# Editing an antibody against a PadR family regulator

The target is a PadR family transcriptional regulator from Alphaproteobacteria.

Target sequence: MKRPVRITHSLVSLLDALSGAPAQWWHGYDLSKETGLKAGTLYPLLSRLESMGLLEARWSAPQANGRPPRHLYRLTSDGRVFVRDLIATSGAVRAT

Starting antibody Fv, with heavy (H:) and light (L:) chains each numbered sequentially: VH: EVQLVQSGPEVKKPGASIKVSCRASGYTFTDYYMTWVRQAPGQGLEWMGWIDPKYLLVNSAQKFQGRVTMTTDTSTSTAYMEVRSLRSDDTAVYYCARLTTYRYLDDNRDYWGQGTLVTVSS VL: DIVMTQSPLSLPVTLGQPASISCRSSRGLVNKYGEISLNWFQQRPGQSPRRLIHNVSNRDSGVPDRFSGSGSRTDFTLKISRVEAEDVGVYYCMQSTFLPHTFGQGTKVEIK

Modelled complex:
Amino acid sequence: MKRPVRITHSLVSLLDALSGAPAQWWHGYDLSKETGLKAGTLYPLLSRLESMGLLEARWSAPQANGRPPRHLYRLTSDGRVFVRDLIATSGAVRAT
Amino acid sequence: EVQLVQSGPEVKKPGASIKVSCRASGYTFTDYYMTWVRQAPGQGLEWMGWIDPKYLLVNSAQKFQGRVTMTTDTSTSTAYMEVRSLRSDDTAVYYCARLTTYRYLDDNRDYWGQGTLVTVSS
Amino acid sequence: DIVMTQSPLSLPVTLGQPASISCRSSRGLVNKYGEISLNWFQQRPGQSPRRLIHNVSNRDSGVPDRFSGSGSRTDFTLKISRVEAEDVGVYYCMQSTFLPHTFGQGTKVEIK
Repeated sequence: MKRPVRITHSLVSLLDALSGAPAQWWHGYDLSKETGLKAGTLYPLLSRLESMGLLEARWSAPQANGRPPRHLYRLTSDGRVFVRDLIATSGAVRAT
Repeated sequence: EVQLVQSGPEVKKPGASIKVSCRASGYTFTDYYMTWVRQAPGQGLEWMGWIDPKYLLVNSAQKFQGRVTMTTDTSTSTAYMEVRSLRSDDTAVYYCARLTTYRYLDDNRDYWGQGTLVTVSS
Repeated sequence: DIVMTQSPLSLPVTLGQPASISCRSSRGLVNKYGEISLNWFQQRPGQSPRRLIHNVSNRDSGVPDRFSGSGSRTDFTLKISRVEAEDVGVYYCMQSTFLPHTFGQGTKVEIK
């Protein structure tokens, strides 16, 4: 039996940011700026959401200046339904 | 027909643990949150928390964090709620309830278990 | 946590007369989509609770139309247009807009 994960303010904040632009692929840096979450909190949450099938990740295209590609994140279709239902039933995110 | 059938009443001593079960039937167990609510004798309803059985996500009221564990067994469509380090003020009827769905479009009815009386006495 | 305050806490009523129960939240209950998840529950003596109203004003299946809900932001009301004997019990408002969900204290309705 897998151990359940707590719905925290940090998780809700991340989901709120992702749902505000659901078609957008996000860099971790941009999500950190949007949510105020530090890397030590943000990346474990992104990893958890991906393992749950609520988030998908891909690498950005290689940059012309030789910089390494960056990890990009976006809600899956299941992730979008999950966030909408969570907000509708619990409203754990801020009002717009 | 949707049914939530809870485990029977229990008497416990302070410091013990209790694990209440709630067996669901008549619907797809993983489509709905399972909510736990308690009611001390002669008192009002108190929201304890809920669990998403599909994604195994939980939230609980702060007073219960650290003492309460909510789990599910999807193979038997059963939710569990455990309270550790019981005190006399944990004496209550404990309810499971199906109140909402992930894919809320038209949420026209709730379902409640029959309640489980847990008495904590020395 | 959002505090839900009901008034009155005890409501003696006369059969056939209207009754009204108030519920006030400590903050606005509007989510980012403009939705308000304010619910009303009935608990008859010796029974499990039953939801009557969801999202401020939507009656649940099988709930008689003498029950109605209204309100906005922080102030909400449950009305019973003509009280019947089966309406005896305790009524609770509950907000589910924000985690943790919170109940009001309850209003005990009894026949005079």

All structures and outcomes here are computational predictions, judged at the binding interface rather than measured.

## The heavy-chain loops and CDR-L1

What happens on changing H:tyrosine 104 to glutamate and L:asparagine 31 to lysine?

Result: The modelled interface deteriorates. H:Tyr104 has no consistent target contact, and L:Asn31 only grazes target Ile87 and Ala88. The variant cannot be placed reliably, so its contacts offer no explanation.

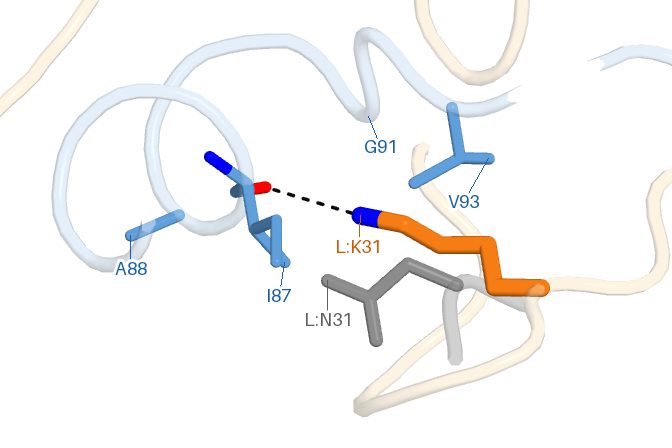
L:asparagine 31 to lysine, with the old side chain gray, the new one orange, and target Ile87, Ala88, Gly91 and Val93 blue. Throughout, dashed lines are the polar contacts of just the one model drawn; the discussion ignores those that don't recur across predictions.

What about H:tyrosine 55 to glutamine with H:threonine 100 to asparagine?

Result: The pair is predicted to be damaging. H:Tyr55 rests against target Met52, Leu54 and Phe82, while H:Thr100 has no regular partner. Polar glutamine may suit that hydrophobic patch poorly, but the new pose is uncertain and neither edit is isolated.

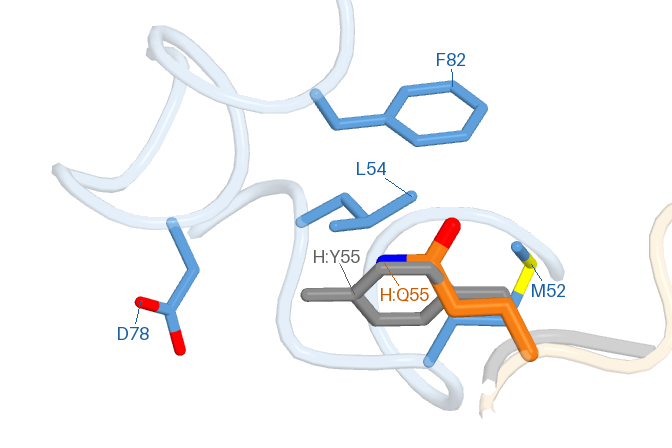
H:tyrosine 55 to glutamine, overlaid on the parent's pose beside target Met52, Leu54 and Phe82.

How does H:arginine 103 to phenylalanine fare?

Result: It is predicted to destabilize the complex. The arginine's backbone hydrogen-bonds to target Asp85. Phenylalanine could in principle do the same, and without a dependable pose the cause remains unclear.

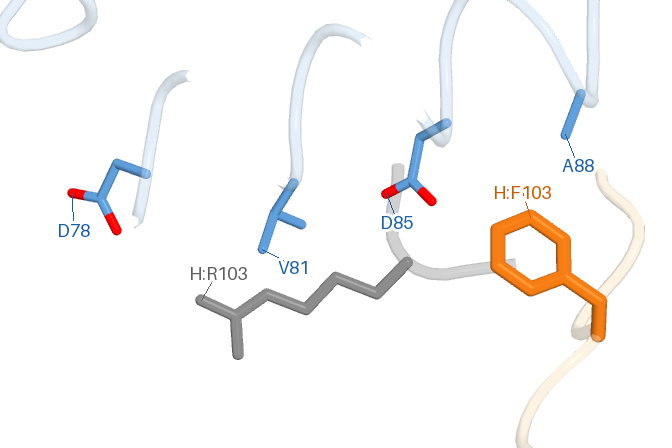
H:arginine 103 to phenylalanine, overlaid on the parent's pose near target Val81 and Asp85.

And next door, H:tyrosine 102 to threonine?

Result: The edit is predicted to be tolerated, with no gain. Packing against target Asp85 gives way to a glancing contact with Ala88, suggesting the ring is dispensable in this parent.

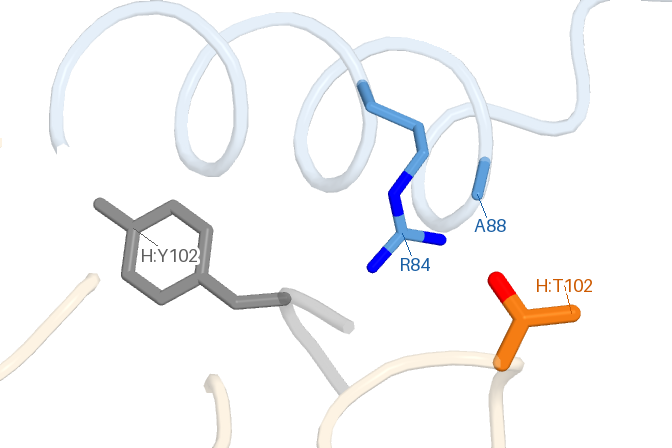
H:tyrosine 102 to threonine near target Arg84 and Ala88, with the parent overlaid on the new pose.

What follows from H:aspartate 52 to serine plus H:tyrosine 55 to methionine?

Result: The modelled interface deteriorates, leaving the starting design as the parent. H:Asp52 skims target Phe82, part of the patch under H:Tyr55. Losing the aromatic ring may matter, but the edits are paired and the variant's placement is unreliable.

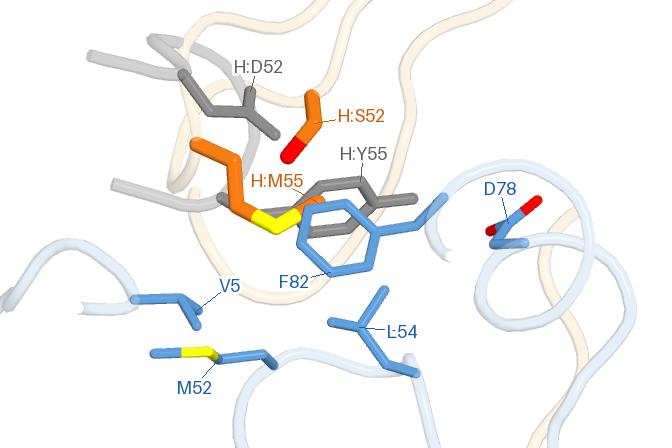
H:aspartate 52 to serine and H:tyrosine 55 to methionine near target Met52, Leu54 and Phe82.

## CDR-H2 and its neighbors

What comes of H:tryptophan 50 to tyrosine with H:valine 58 to phenylalanine?

Result: The modelled interface improves greatly, and this variant becomes the parent. Where H:Trp50 lies against target Thr89 and Ser90, tyrosine packs against Ile7 and hydrogen-bonds to Ser90.

H:Phe58 keeps valine's backbone bonds to target Val5 and Ile7, and extends its packing from Pro4 and Arg6 to include Val5. A well-placed hydroxyl and broader coverage of this loop could both contribute.

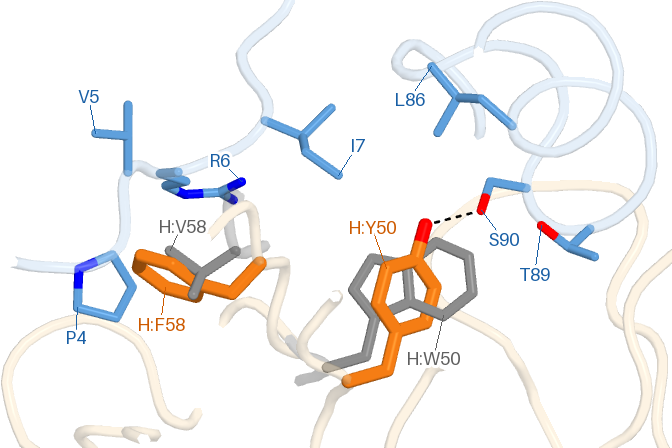
H:tryptophan 50 to tyrosine and H:valine 58 to phenylalanine with target Pro4 through Ile7, Thr89 and Ser90.

How about H:threonine 100 to proline and L:leucine 99 to isoleucine?

Result: The pair is predicted to be advantageous, and both edits carry forward. L:Leu99 only brushes target Ser90 and Ala92, whereas isoleucine settles against Ser90. Neither residue at H:100 steadily touches the target, though proline might stiffen the loop. Elsewhere, the H:Tyr102 backbone gains a hydrogen bond to target Asp85, and H:Asn59 loses its bond to target Ile7. The credit cannot be divided.

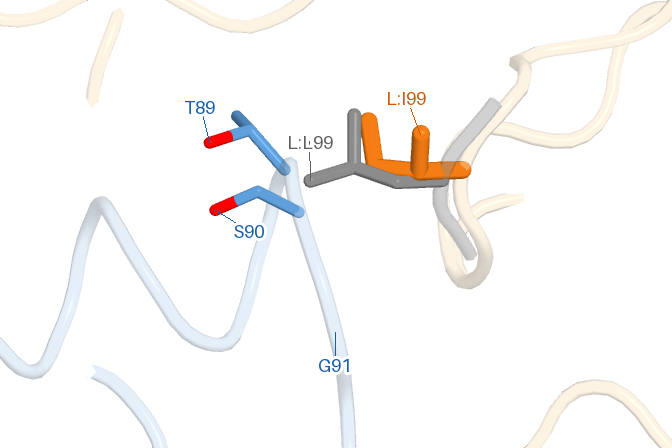
L:leucine 99 to isoleucine beside target Thr89, Ser90 and Gly91.

What does H:aspartate 52 to isoleucine do?

Result: It is predicted to stabilize the complex and joins the parent. A marginal contact with target Phe82 becomes real packing, plausibly because a hydrocarbon suits that ring better than a carboxylate does.

Nearby, H:Tyr33 shifts from target Thr89 to Leu86 and Ser90, and H:Thr101 meets target Asp85. The gain comes despite lost hydrogen bonds from H:Tyr50 to target Ser90 and from H:Arg103 to target Asp85.

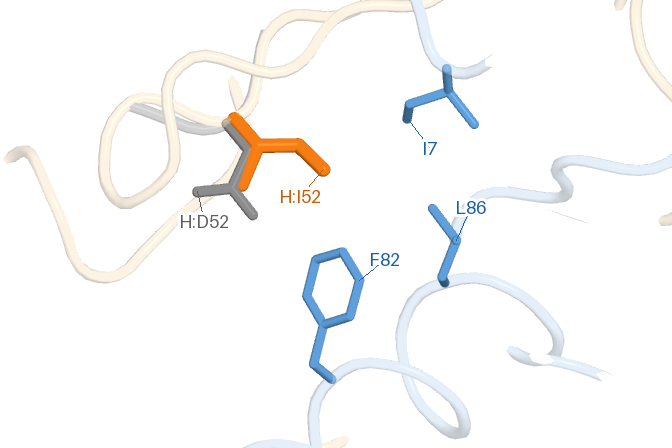
H:aspartate 52 to isoleucine among target Ile7, Phe82 and Leu86.

What if we change H:tyrosine 33 to glutamine and H:phenylalanine 58 to tryptophan?

Result: The combination is predicted to be damaging and is dropped. H:Tyr33 hydrogen-bonds to target Asp85 and packs against Leu86 and Ser90, while glutamine merely grazes Thr89. H:Trp58 keeps phenylalanine's contacts, so losing the tyrosine is the likelier cause, though it is not tested alone.

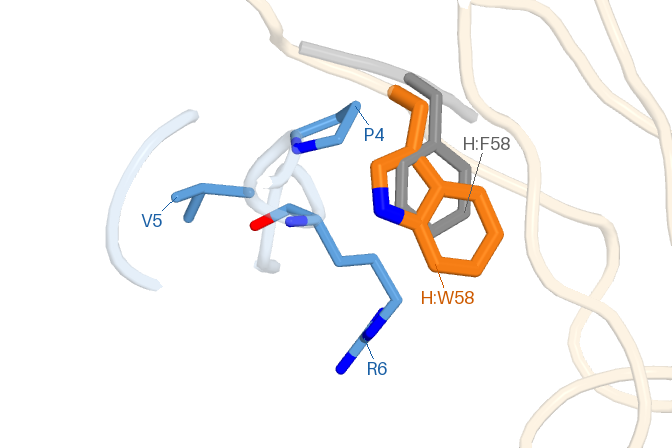
H:phenylalanine 58 to tryptophan along target Pro4, Val5 and Arg6.

How do H:tyrosine 50 to tryptophan and L:histidine 101 to tyrosine fare together?

Result: They are predicted to destabilize the complex, so the parent stands. H:Trp50 still meets target Ile7 and Leu86 but loses Ser90 and the hydrogen bond that tyrosine now makes to the Gly91 backbone. At L:101, the hydrogen bond moves from the backbone of target Ser90 to that of Thr89. The larger rings may fit this stretch less well.

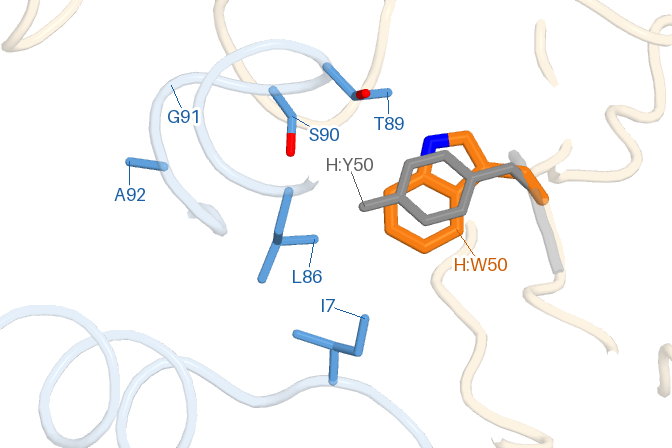
H:tyrosine 50 to tryptophan near target Ile7, Leu86, Ser90 and Gly91.

## CDR-L3 and CDR-H3

What is the effect of H:leucine 105 to proline with L:threonine 97 to methionine?

Result: The modelled interface is about as good as before, and neither edit is kept. L:Thr97 lightly touches target Gly91 through Val93, while methionine forms a backbone-to-backbone hydrogen bond with Gly91. Position H:105 stays out of steady contact. Elsewhere, new hydrogen bonds to target Asp85 and Leu86 may offset packing lost there and at Met52.

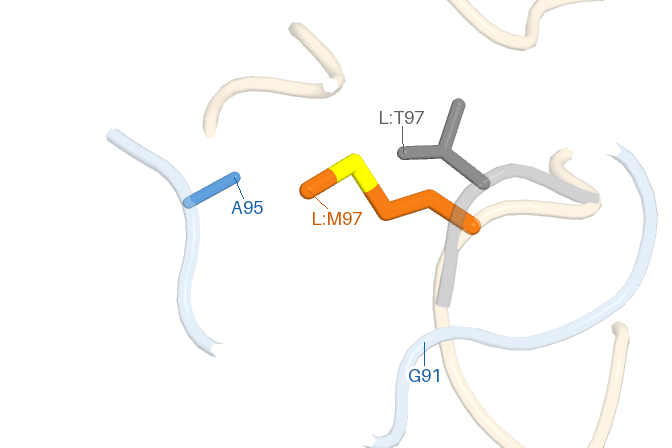
L:threonine 97 to methionine near target Gly91 and Ala95.

Does L:phenylalanine 98 to tyrosine make a difference?

Result: It is predicted to be tolerated, without displacing the parent. Both rings lie against target Val93 and Ala95, and the added hydroxyl finds no evident partner.

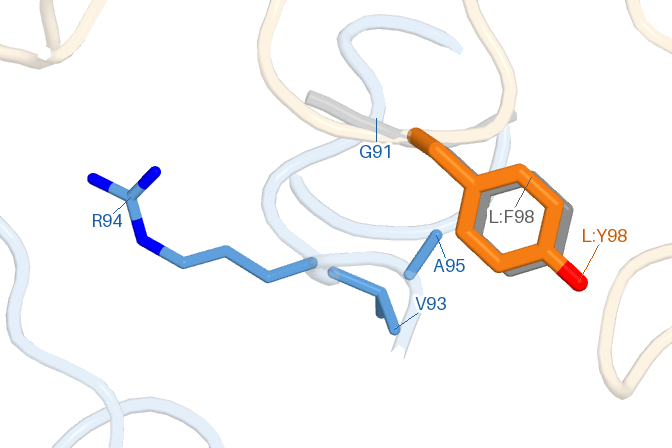
L:phenylalanine 98 to tyrosine beside target Val93, Arg94 and Ala95.

What about H:arginine 109 to threonine?

Result: The modelled interface holds level, and the parent stays. Neither side chain consistently reaches the target, which probably explains the indifference.

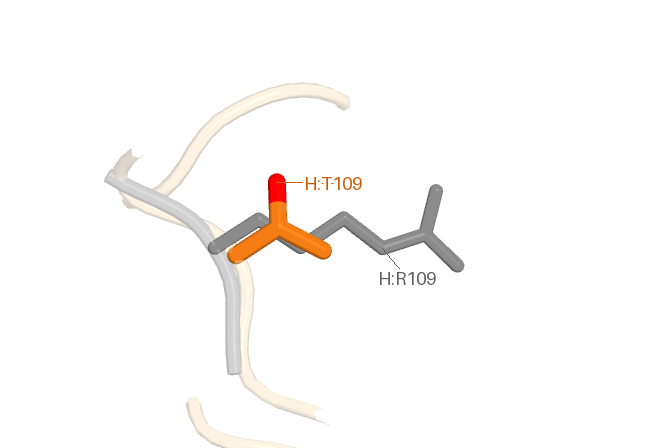
H:arginine 109 to threonine, with no target residue close enough to draw.

What happens when L:phenylalanine 98 to tyrosine accompanies L:isoleucine 99 to serine?

Result: The pair is predicted to be neutral and is not adopted. The ring again covers target Val93 and Ala95. Serine gives up isoleucine's packing against target Gly91 and Arg94, keeps Ala92 and the backbone bond to Val93, and adds a backbone bond to Gly91. Main-chain pairing may compensate for the smaller side chain.

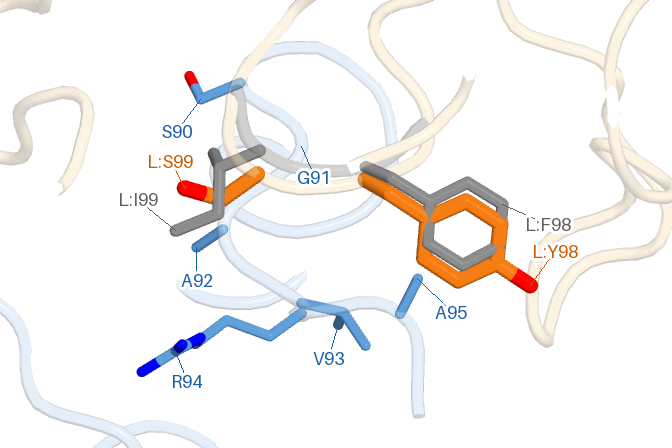
L:phenylalanine 98 to tyrosine and L:isoleucine 99 to serine along target Ser90 through Ala95.

## Around the target's last helix

What comes of H:tyrosine 102 to asparagine plus L:tyrosine 33 to aspartate?

Result: The modelled interface deteriorates, and the parent is retained. H:Asn102 still packs against target Asp85 but loses Arg84 and the backbone's hydrogen bonds to Asp85 and Thr89. L:Tyr33 covers target Arg84 and Ile87, whereas aspartate scarcely reaches Ile87 and forms no salt bridge with Arg84. Either loss could be responsible, and new contacts around target Thr89 and Ser90 apparently fail to compensate.

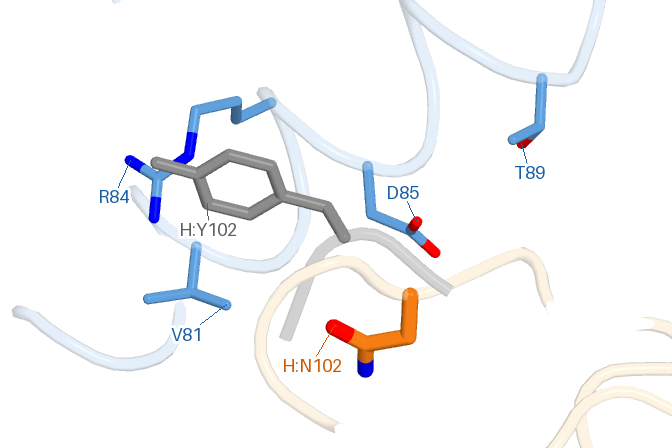
H:tyrosine 102 to asparagine near target Arg84, Asp85 and Thr89.

How does H:tyrosine 50 to tryptophan behave alone?

Result: It is predicted to be damaging and is set aside. Tryptophan preserves packing against target Ile7, Leu86 and Ser90 but loses the hydrogen bond to the Gly91 backbone, while H:Asn59 gains one to target Arg6. This isolates a preference for tyrosine, probably owing to its hydroxyl or smaller ring.

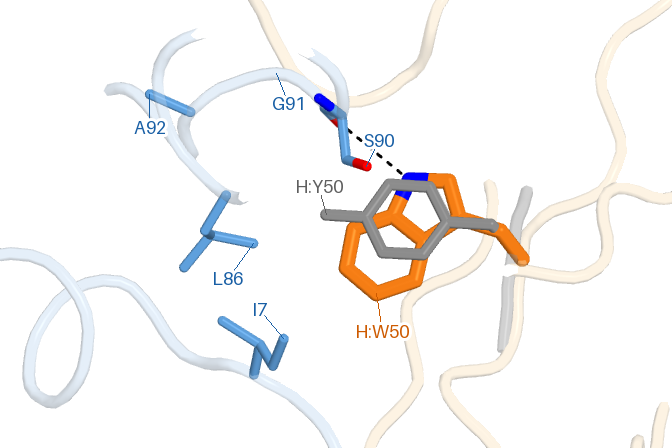
H:tyrosine 50 to tryptophan among target Ile7, Leu86, Ser90 and Gly91.

And H:leucine 105 to proline by itself?

Result: It is predicted to be tolerated, and the parent is unchanged. Neither residue holds a target contact. Other heavy-chain residues trade packing for hydrogen bonds around target Asp85, Leu86 and Ser90, apparently an even exchange.

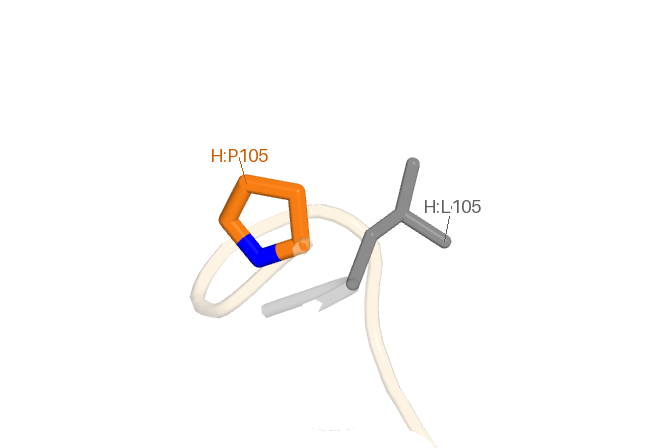
H:leucine 105 to proline, with the parent overlaid on the new pose and no target residue near enough to draw.

## What the target wants from a binder

The best design carries H:Tyr50, H:Ile52, H:Phe58, H:Pro100 and L:Ile99. Its interface is modelled with confidence and predicted to be far better than the starting one.

Final sequence: VH: EVQLVQSGPEVKKPGASIKVSCRASGYTFTDYYMTWVRQAPGQGLEWMGYIIPKYLLFNSAQKFQGRVTMTTDTSTSTAYMEVRSLRSDDTAVYYCARLPTYRYLDDNRDYWGQGTLVTVSS VL: DIVMTQSPLSLPVTLGQPASISCRSSRGLVNKYGEISLNWFQQRPGQSPRRLIHNVSNRDSGVPDRFSGSGSRTDFTLKISRVEAEDVGVYYCMQSTFIPHTFGQGTKVEIK

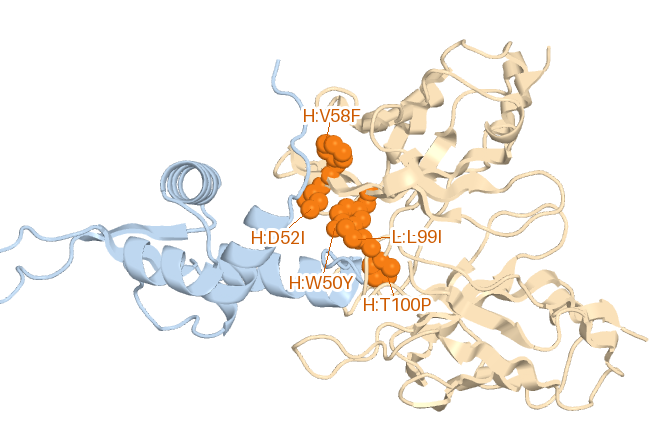
The final complex, with the target pale blue, the binder pale orange and side chains that differ from the start as orange spheres.

The predictions favor hydrophobic cover around target Phe82, supplied by H:Ile52, H:Tyr55 and H:Leu57, and backbone pairing with target Val5 and Ile7 through H:Leu56 and H:Phe58. Along the last helix they favor tyrosines that can both pack and hydrogen-bond, clearly at H:50 and probably at H:33. Only H:Tyr50 and H:Ile52 among the adopted edits have support from single-edit comparisons.

In the final model, L:Lys32 and L:Glu35 supply complementary charges for target Asp16 and Arg84, respectively, though neither is varied. CDR-L3 follows the target's tail through backbone bonds, accepting phenylalanine or tyrosine at L:98 and, alongside that tyrosine, serine at L:99.

The predictions disfavor tryptophan at H:50, aspartate at H:52 and phenylalanine at H:103. More tentatively, since the evidence comes from paired edits, they favor keeping the aromatic rings at H:33, H:55 and L:33.